Engineer: The target is an acyl carrier protein from unclassified Acidobacteriota.

Target sequence: MNADEIRTAIRKSVNRITGVAADDIRDTSSYRDDLGLDSLSMLELTVDIEYAFKIKVPEERLATIKTVNDTIQLVQEFLPAQA

Starting nanobody: QVQLQESGGGLVEAGGSLRLSCLGSGLISSLSITGWFRQAPGKEREFVASIFSETGNTNYADSVKGRFTISRDNAKNTVYLQMSSLKPEDTAVYYCAGFRPYSPPVWGQGTQVTVSS

Predicted starting complex, target first:
């Protein structure tokens, strides 16, 4: 799974949750400060991403996610390296 | 669209137990994740527990780990929240929610849990 596919999934989810246009969602965008996600919205995002990539994100790692890029890296970390 | 209905709330003494039920009007197994959230007066709604339909994997808020257990019974189309060692700070309206990928969550109407000291 490459970064472009992961970015597209995140943008789709954030657009659905917040209404922010996908083109305005950049890798450097902060979920809370730039995109306005609250605690429930972050969970919705996690649900979408966990389903899309068949991964389970530990709760403590969720707390460290601040930007779209953080999420891309996290998904890459939890995807099977040798599927 | 799946509709969710909570039951099992009530008044209980501190240290007691309750089991909440979340019954679906459609198949709960069609939801990617089913979970419990709660909202105390004057506070934001917070995550309590979730169960992933495909794997059965569970997640819990730190505040309830070791005391609450989420489970699923597909034959009864029901998700449960077993609450033990209840504390006054667990007092809240408890909501069942269902999540499908890239879709709005579906919510139940809520059930009140009150823990007296």
């Amino acid at each position: 799974m490459n970064a472009d596919e992961i970015r597209t999934a995140i943008r789709k989810s954030v657009n659905r949750i917040t209404g922010v246009a996908a083109d305005d969602i950049r890798d450097t965008s902060s979920y809370r400060d730039d995109l306005g996600l609250d605690s429930l919205s972050m969970l919705e995002l996690t649900v979408d991403i966990e389903y899309a990539f068949k991964i389970k994100v530990p709760e403590e790692r969720l707390a460290t996610i601040k930007t779209v890029n953080d999420t891309i890296q996290l998904v890459q970390e939890f995807l099977p390296a040798q599927a | 669209q799946v509709q969710l209905q909570e039951s099992g709330g009530g008044l209980v003494e501190a240290g007691g137990s309750l089991r909440l039920s979340c019954l679906g009007s459609g198949l709960i197994s069609s939801l990617s994740i089913t979970g419990w959230f709660r909202q105390a007066p004057g506070k934001e709604r917070e995550f309590v527990a979730s169960i992933f339909s495909e794997t059965g994997n569970t997640n819990y808020a730190d505040s309830v780990k070791g005391r609450f257990t989420i489970s699923r019974d597909n034959a009864k189309n029901t998700v449960y929240l077993q609450m033990s060692s209840l504390k006054p700070e667990d007092t809240a309206v408890y909501y069942c929610a269902g999540f499908r990928p890239y879709s709005p969550p579906v919510w139940g109407q809520g059930t009140q849990v009150t823990v007296s000291s």

Analyst: All structures and changes in binding here are predictions, not measurements.

Engineer: Numbering sequentially along each chain, what does S103A in the binder's CDR3 do?

Analyst: It is predicted to be tolerated, with no gain, so the starting design stays. Serine and alanine both hydrogen-bond to the target's R16 through the backbone, which probably makes the hydroxyl dispensable.

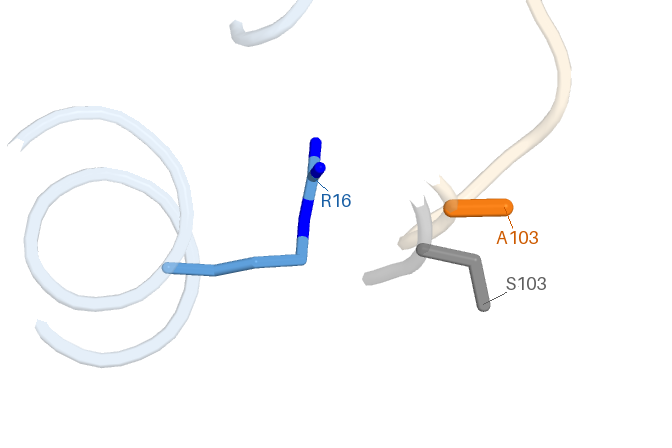
S103A beside the target's R16, with the old side chain gray, the new one orange and target residues blue. Only one of the repeated predictions is pictured each time, with dashes for its possible hydrogen bonds; the discussion ignores those that don't recur across predictions.

Engineer: What about I33Y in CDR1 with P104E in CDR3?

Analyst: Predicted binding is about unchanged, and neither swap is kept. Tyrosine preserves isoleucine's contact with the target's V47 and adds a hydrogen bond to its E50. Glutamate replaces a proline that grazes the target's R16, and brings negative charge near its E44. A gain and a repulsion may cancel.

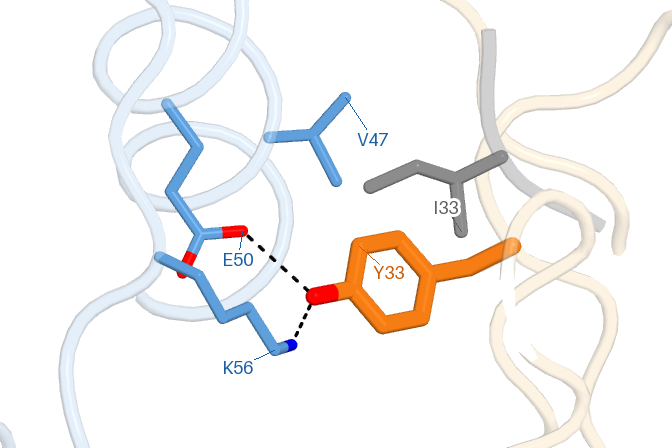
I33Y with the target's V47, E50 and K56.

Engineer: How does P101I in CDR3 fare?

Analyst: That swap is predicted to be damaging. Proline rests against the target's Y51, and its ring may help shape the loop. The isoleucine design has no reliable modelled placement, so the cause is uncertain.

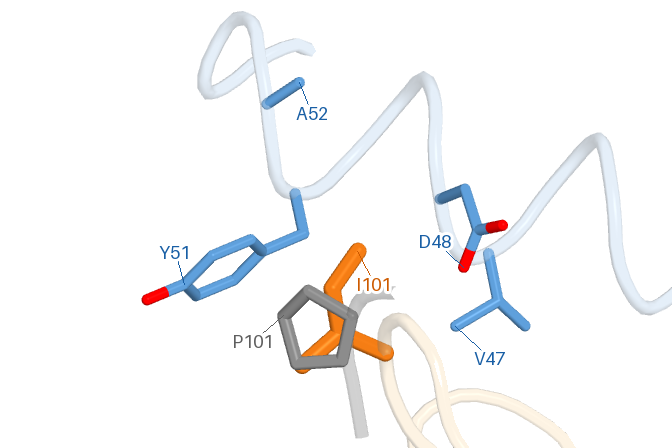
P101I with the target's V47, D48, Y51 and A52.

Engineer: And N57Y in CDR2 together with Y102D in CDR3?

Analyst: The pair is predicted to be tolerated but is not carried forward. The binder's N57 only brushes the target's K56, whereas tyrosine lies against its E59. Aspartate at 102 gives up packing against the target's K12, S13 and D48 and a hydrogen bond to its A9 backbone. It also puts like charge near D48, though its own backbone still bonds to that residue.

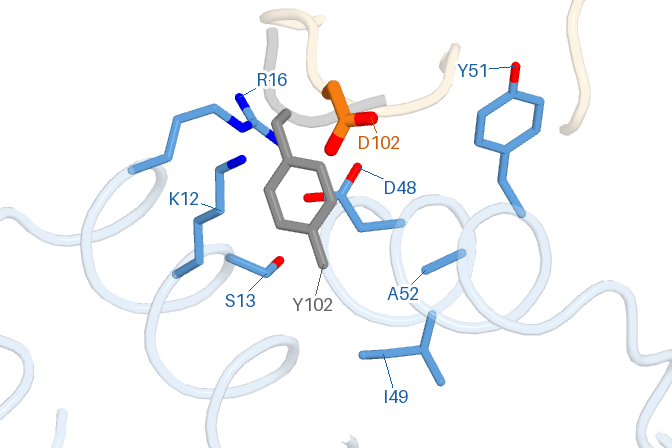
Y102D among target residues including K12, S13, R16 and D48.

Engineer: What does Y102E do alone?

Analyst: It is predicted to be neutral, so tyrosine stays. Glutamate loses the tyrosine side chain's contacts but retains the backbone hydrogen bond to the target's D48. In this design, the backbone appears to matter more than the ring.

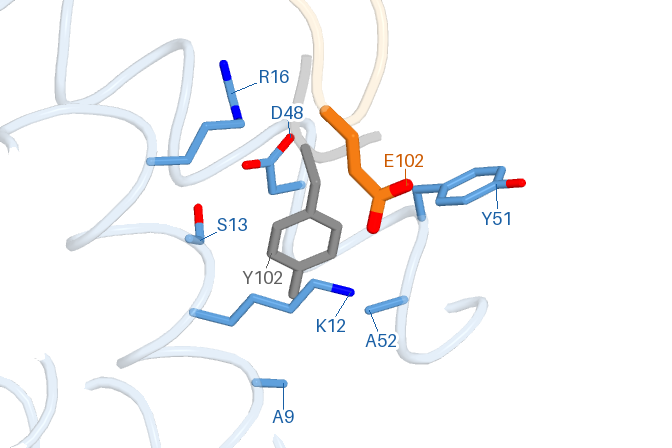
Y102E among target residues including A9, K12, S13 and D48.

Engineer: Suppose I33F is combined with S103D.

Analyst: The combination is predicted to be damaging. The original residues touch the target's V47 and R16, respectively, but this design cannot be placed with confidence. Its contacts are unknown, and neither swap can be singled out.

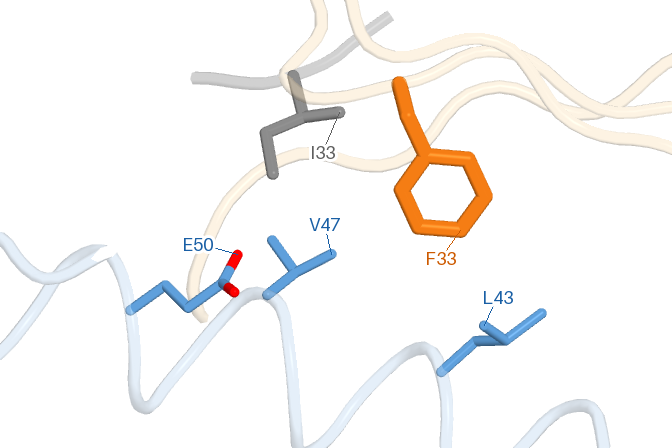
I33F with the target's L43, V47 and E50.

Engineer: What happens with I28T and I33A, both in CDR1?

Analyst: Together they are predicted to be strongly advantageous, making this the best design so far. Position 28 has no consistent target contact before or after, and alanine at 33 only skims the target's V47, where isoleucine packs. The binder's F52 now meets the target's L43 and T46, while framework residues F37 and F47 leave L43, with F47 reaching the target's S39. A smaller residue at 33 may let the surfaces settle differently, although the two swaps are not separated.

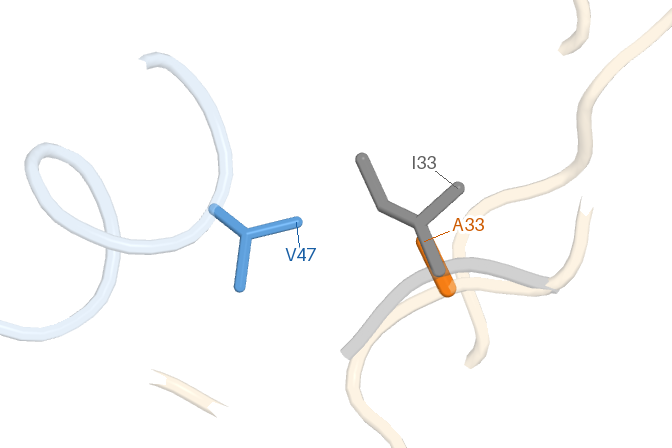
I33A near the target's V47, with the old binder laid onto the new pose.

Engineer: Building on that design, what does F99Y in CDR3 do?

Analyst: It is predicted to be damaging. Phenylalanine sits against the target's L40, L43 and E44. Tyrosine keeps those contacts, adds the target's V47 and hydrogen-bonds to the L40 backbone, so the contacts do not explain the loss. Burying a hydroxyl in this largely nonpolar patch may cost more than the bond returns.

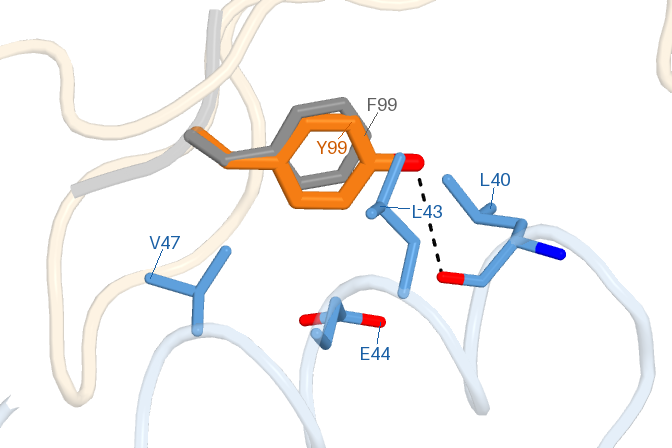
F99Y with the target's L40, L43, E44 and V47.

Engineer: How about Y102P?

Analyst: The prediction is severely damaging, with no dependable bound arrangement. Tyrosine lies against the target's K12, S13, D48 and Y51, and its backbone bonds to D48. Proline lacks an amide hydrogen and restricts the backbone, so it may break the bond that aspartate and glutamate both preserve.

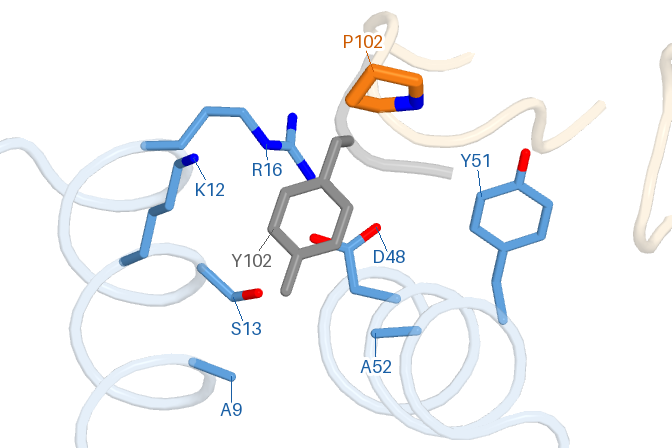
Y102P among target residues including K12, S13, D48 and Y51.

Engineer: What comes of F52W in CDR2 with P105K in CDR3?

Analyst: This design is predicted to be strongly damaging to binding. Tryptophan keeps phenylalanine's contacts with the target's L43, T46 and V47 and adds E50. Lysine keeps proline's contact with the target's E44, forms a salt bridge to it and reaches its L40. These extra contacts leave the result unexplained, though crowding or lost loop rigidity could contribute.

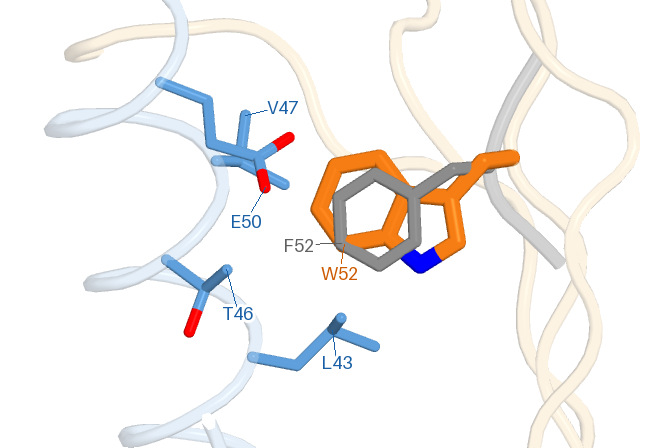
F52W with the target's L43, T46, V47 and E50.

Engineer: And S50K in CDR2 alongside F99Y?

Analyst: They are predicted to be very damaging. Lysine, like serine, touches the target's L43, while position 99 trades the target's L40 for V47. The binder's F47 and F52 lose the target's S39 and V47, respectively. Since F99Y alone does less harm, lysine probably adds to it, perhaps by putting a long, charged chain beside a leucine.

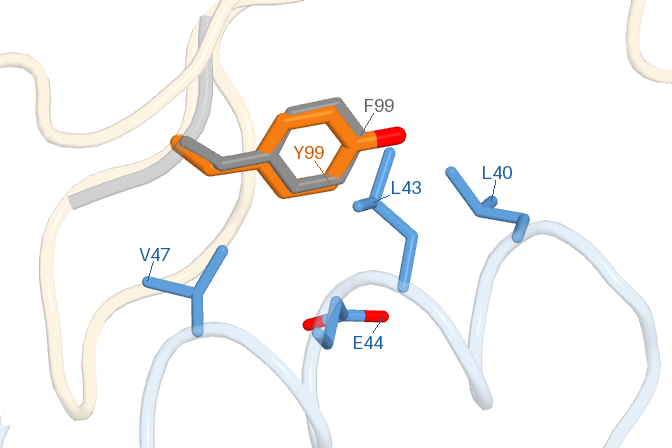
F99Y in the paired design, with the target's L40, L43, E44 and V47.

Engineer: What does T55S in CDR2 do?

Analyst: It is predicted to be advantageous and joins I28T and I33A in the best design so far. Both threonine and serine lie against the target's K56. Dropping a methyl group while keeping the hydroxyl may ease the fit, but the contacts show no clear reason.

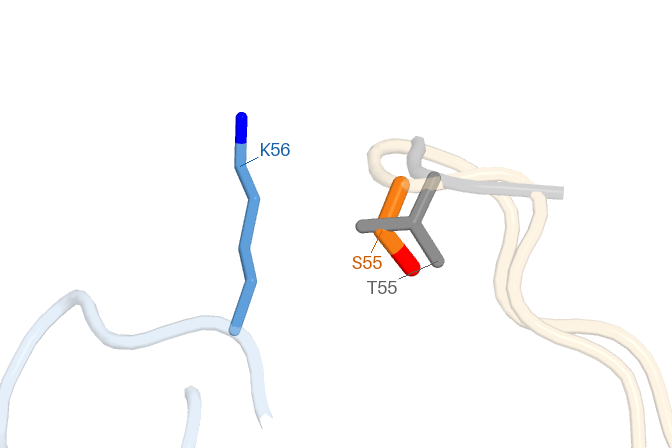
T55S beside the target's K56.

Engineer: From there, how does A33W fare?

Analyst: A strongly damaging effect is predicted. Where alanine hardly reaches the target's V47, tryptophan presses on both V47 and L43. The binder's F37 regains L43, but its S50 and F52 lose that residue, and its F47 leaves the target's S39. The large ring seems to undo much of the rearrangement seen with I28T and I33A.

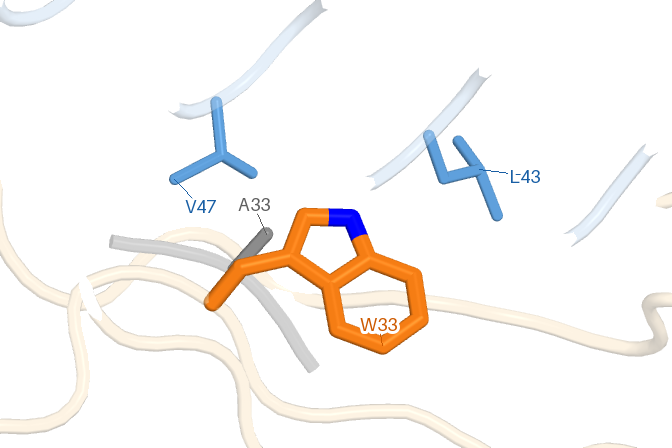
A33W with the target's L43 and V47.

Engineer: What about F99I?

Analyst: It is predicted to be tolerated, and phenylalanine stays. Isoleucine holds on to the target's L43, E44 and V47 but loses L40, which the binder's P105 picks up. This suggests that a sizeable nonpolar side chain suffices here, aromatic or not.

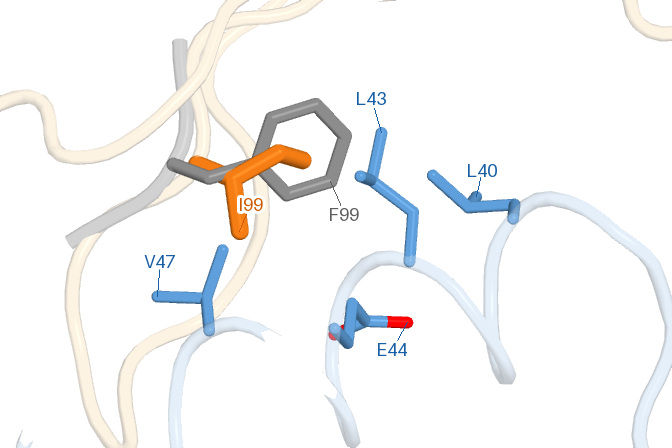
F99I with the target's L40, L43, E44 and V47.

Engineer: And S50V?

Analyst: Little change in binding is predicted, so the swap is not kept. Valine touches the target's L43 as serine does, but the binder's F52 loses the target's V47, and the binder's N57 loses a hydrogen bond to the target's V57 backbone. A better nonpolar match to leucine may offset those losses.

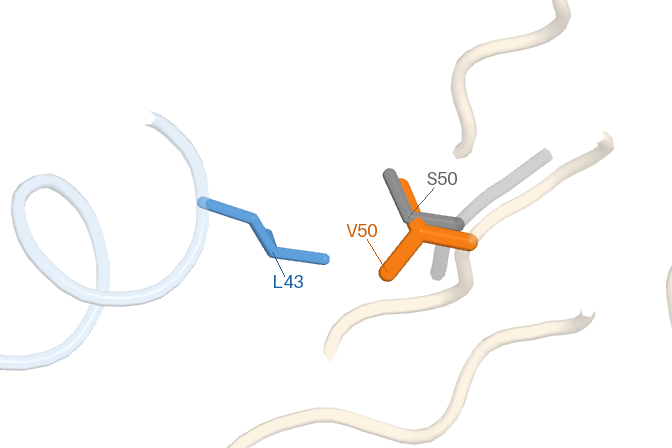
S50V beside the target's L43.

Engineer: What happens when P101R is paired with Y102I?

Analyst: The pair is predicted to be severely damaging. Arginine keeps proline's contact with the target's Y51 but loses V47. Isoleucine retains the backbone bond to the target's D48 but exchanges tyrosine's other contacts for the target's R16. The binder's F99 also leaves V47, and its S103 no longer bonds to R16. The disturbance seems to spread along CDR3, though each swap's share is unknown.

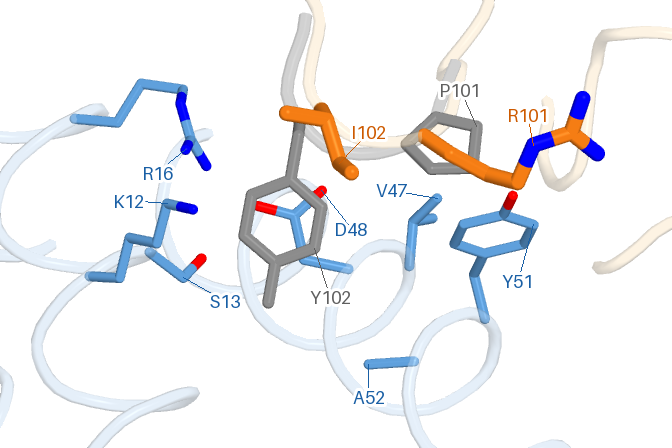
P101R and Y102I among target residues including R16, V47, D48 and Y51.

Engineer: How do F99T and P101S do together?

Analyst: They are predicted to be highly damaging. Of phenylalanine's target partners, threonine keeps only L43, and serine at 101 touches the target's Y51 but not V47. Small polar residues probably cover this nonpolar surface poorly, but neither swap is isolated.

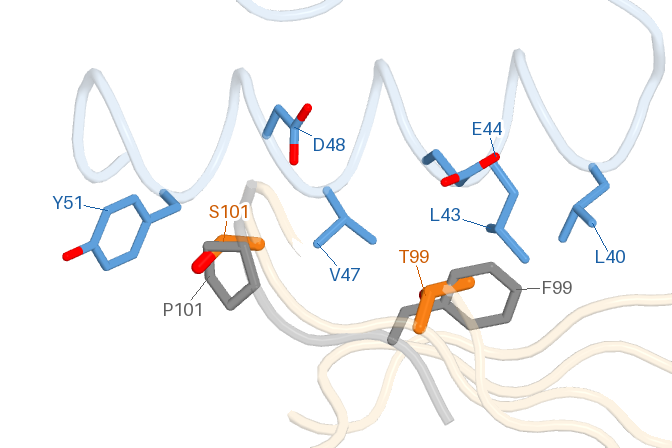
F99T and P101S among target residues including L40, L43, V47 and Y51.

Engineer: What does P101M do on its own?

Analyst: It is predicted to be strongly damaging. Methionine stays against the target's Y51 but loses V47, and the binder's Y102 loses its hydrogen bond to the target's A9 backbone. With isoleucine also unfavorable, proline's shape and rigidity seem to matter more than nonpolar character alone.

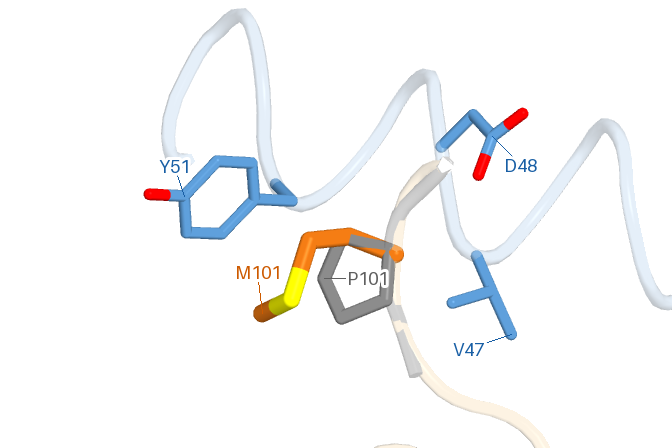
P101M with the target's V47, D48 and Y51.

Engineer: Which design is best overall?

Analyst: The one carrying I28T, I33A and T55S. It is predicted to bind far better than the start, and its interface is modelled with confidence.

Final sequence: QVQLQESGGGLVEAGGSLRLSCLGSGLTSSLSATGWFRQAPGKEREFVASIFSESGNTNYADSVKGRFTISRDNAKNTVYLQMSSLKPEDTAVYYCAGFRPYSPPVWGQGTQVTVSS

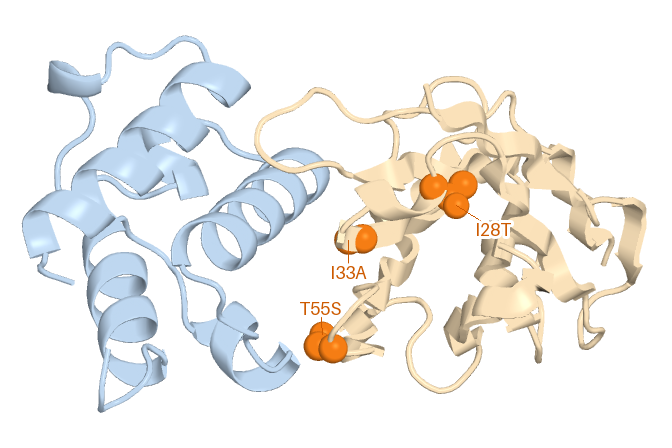
The whole final complex, with the target pale blue, the binder pale orange and the side chains changed by I28T, I33A and T55S as orange spheres.

Engineer: What does this target want from a binder?

Analyst: The predictions favor mostly nonpolar cover for the target's helical L40, L43 and V47, supplied by the binder's F37, F52, F99, P101 and W107. Around that core, the binder's backbone at 102 and 103 bonds to the target's D48 and R16, and the binder's E54 forms a salt bridge with the target's K56.

On the binder, they favor phenylalanine or isoleucine at 99, proline at 101, serine at 55, serine or valine at 50, and alanine at 33 together with threonine at 28. The side chains at 102 and 103 have some freedom, at least in the starting design. They disfavor replacing P101, proline at 102, tyrosine at 99, tryptophan at 33, F52W with P105K, and probably lysine at 50. Preserving the loop's shape and the fit of neighboring residues appears to count for more than adding contacts.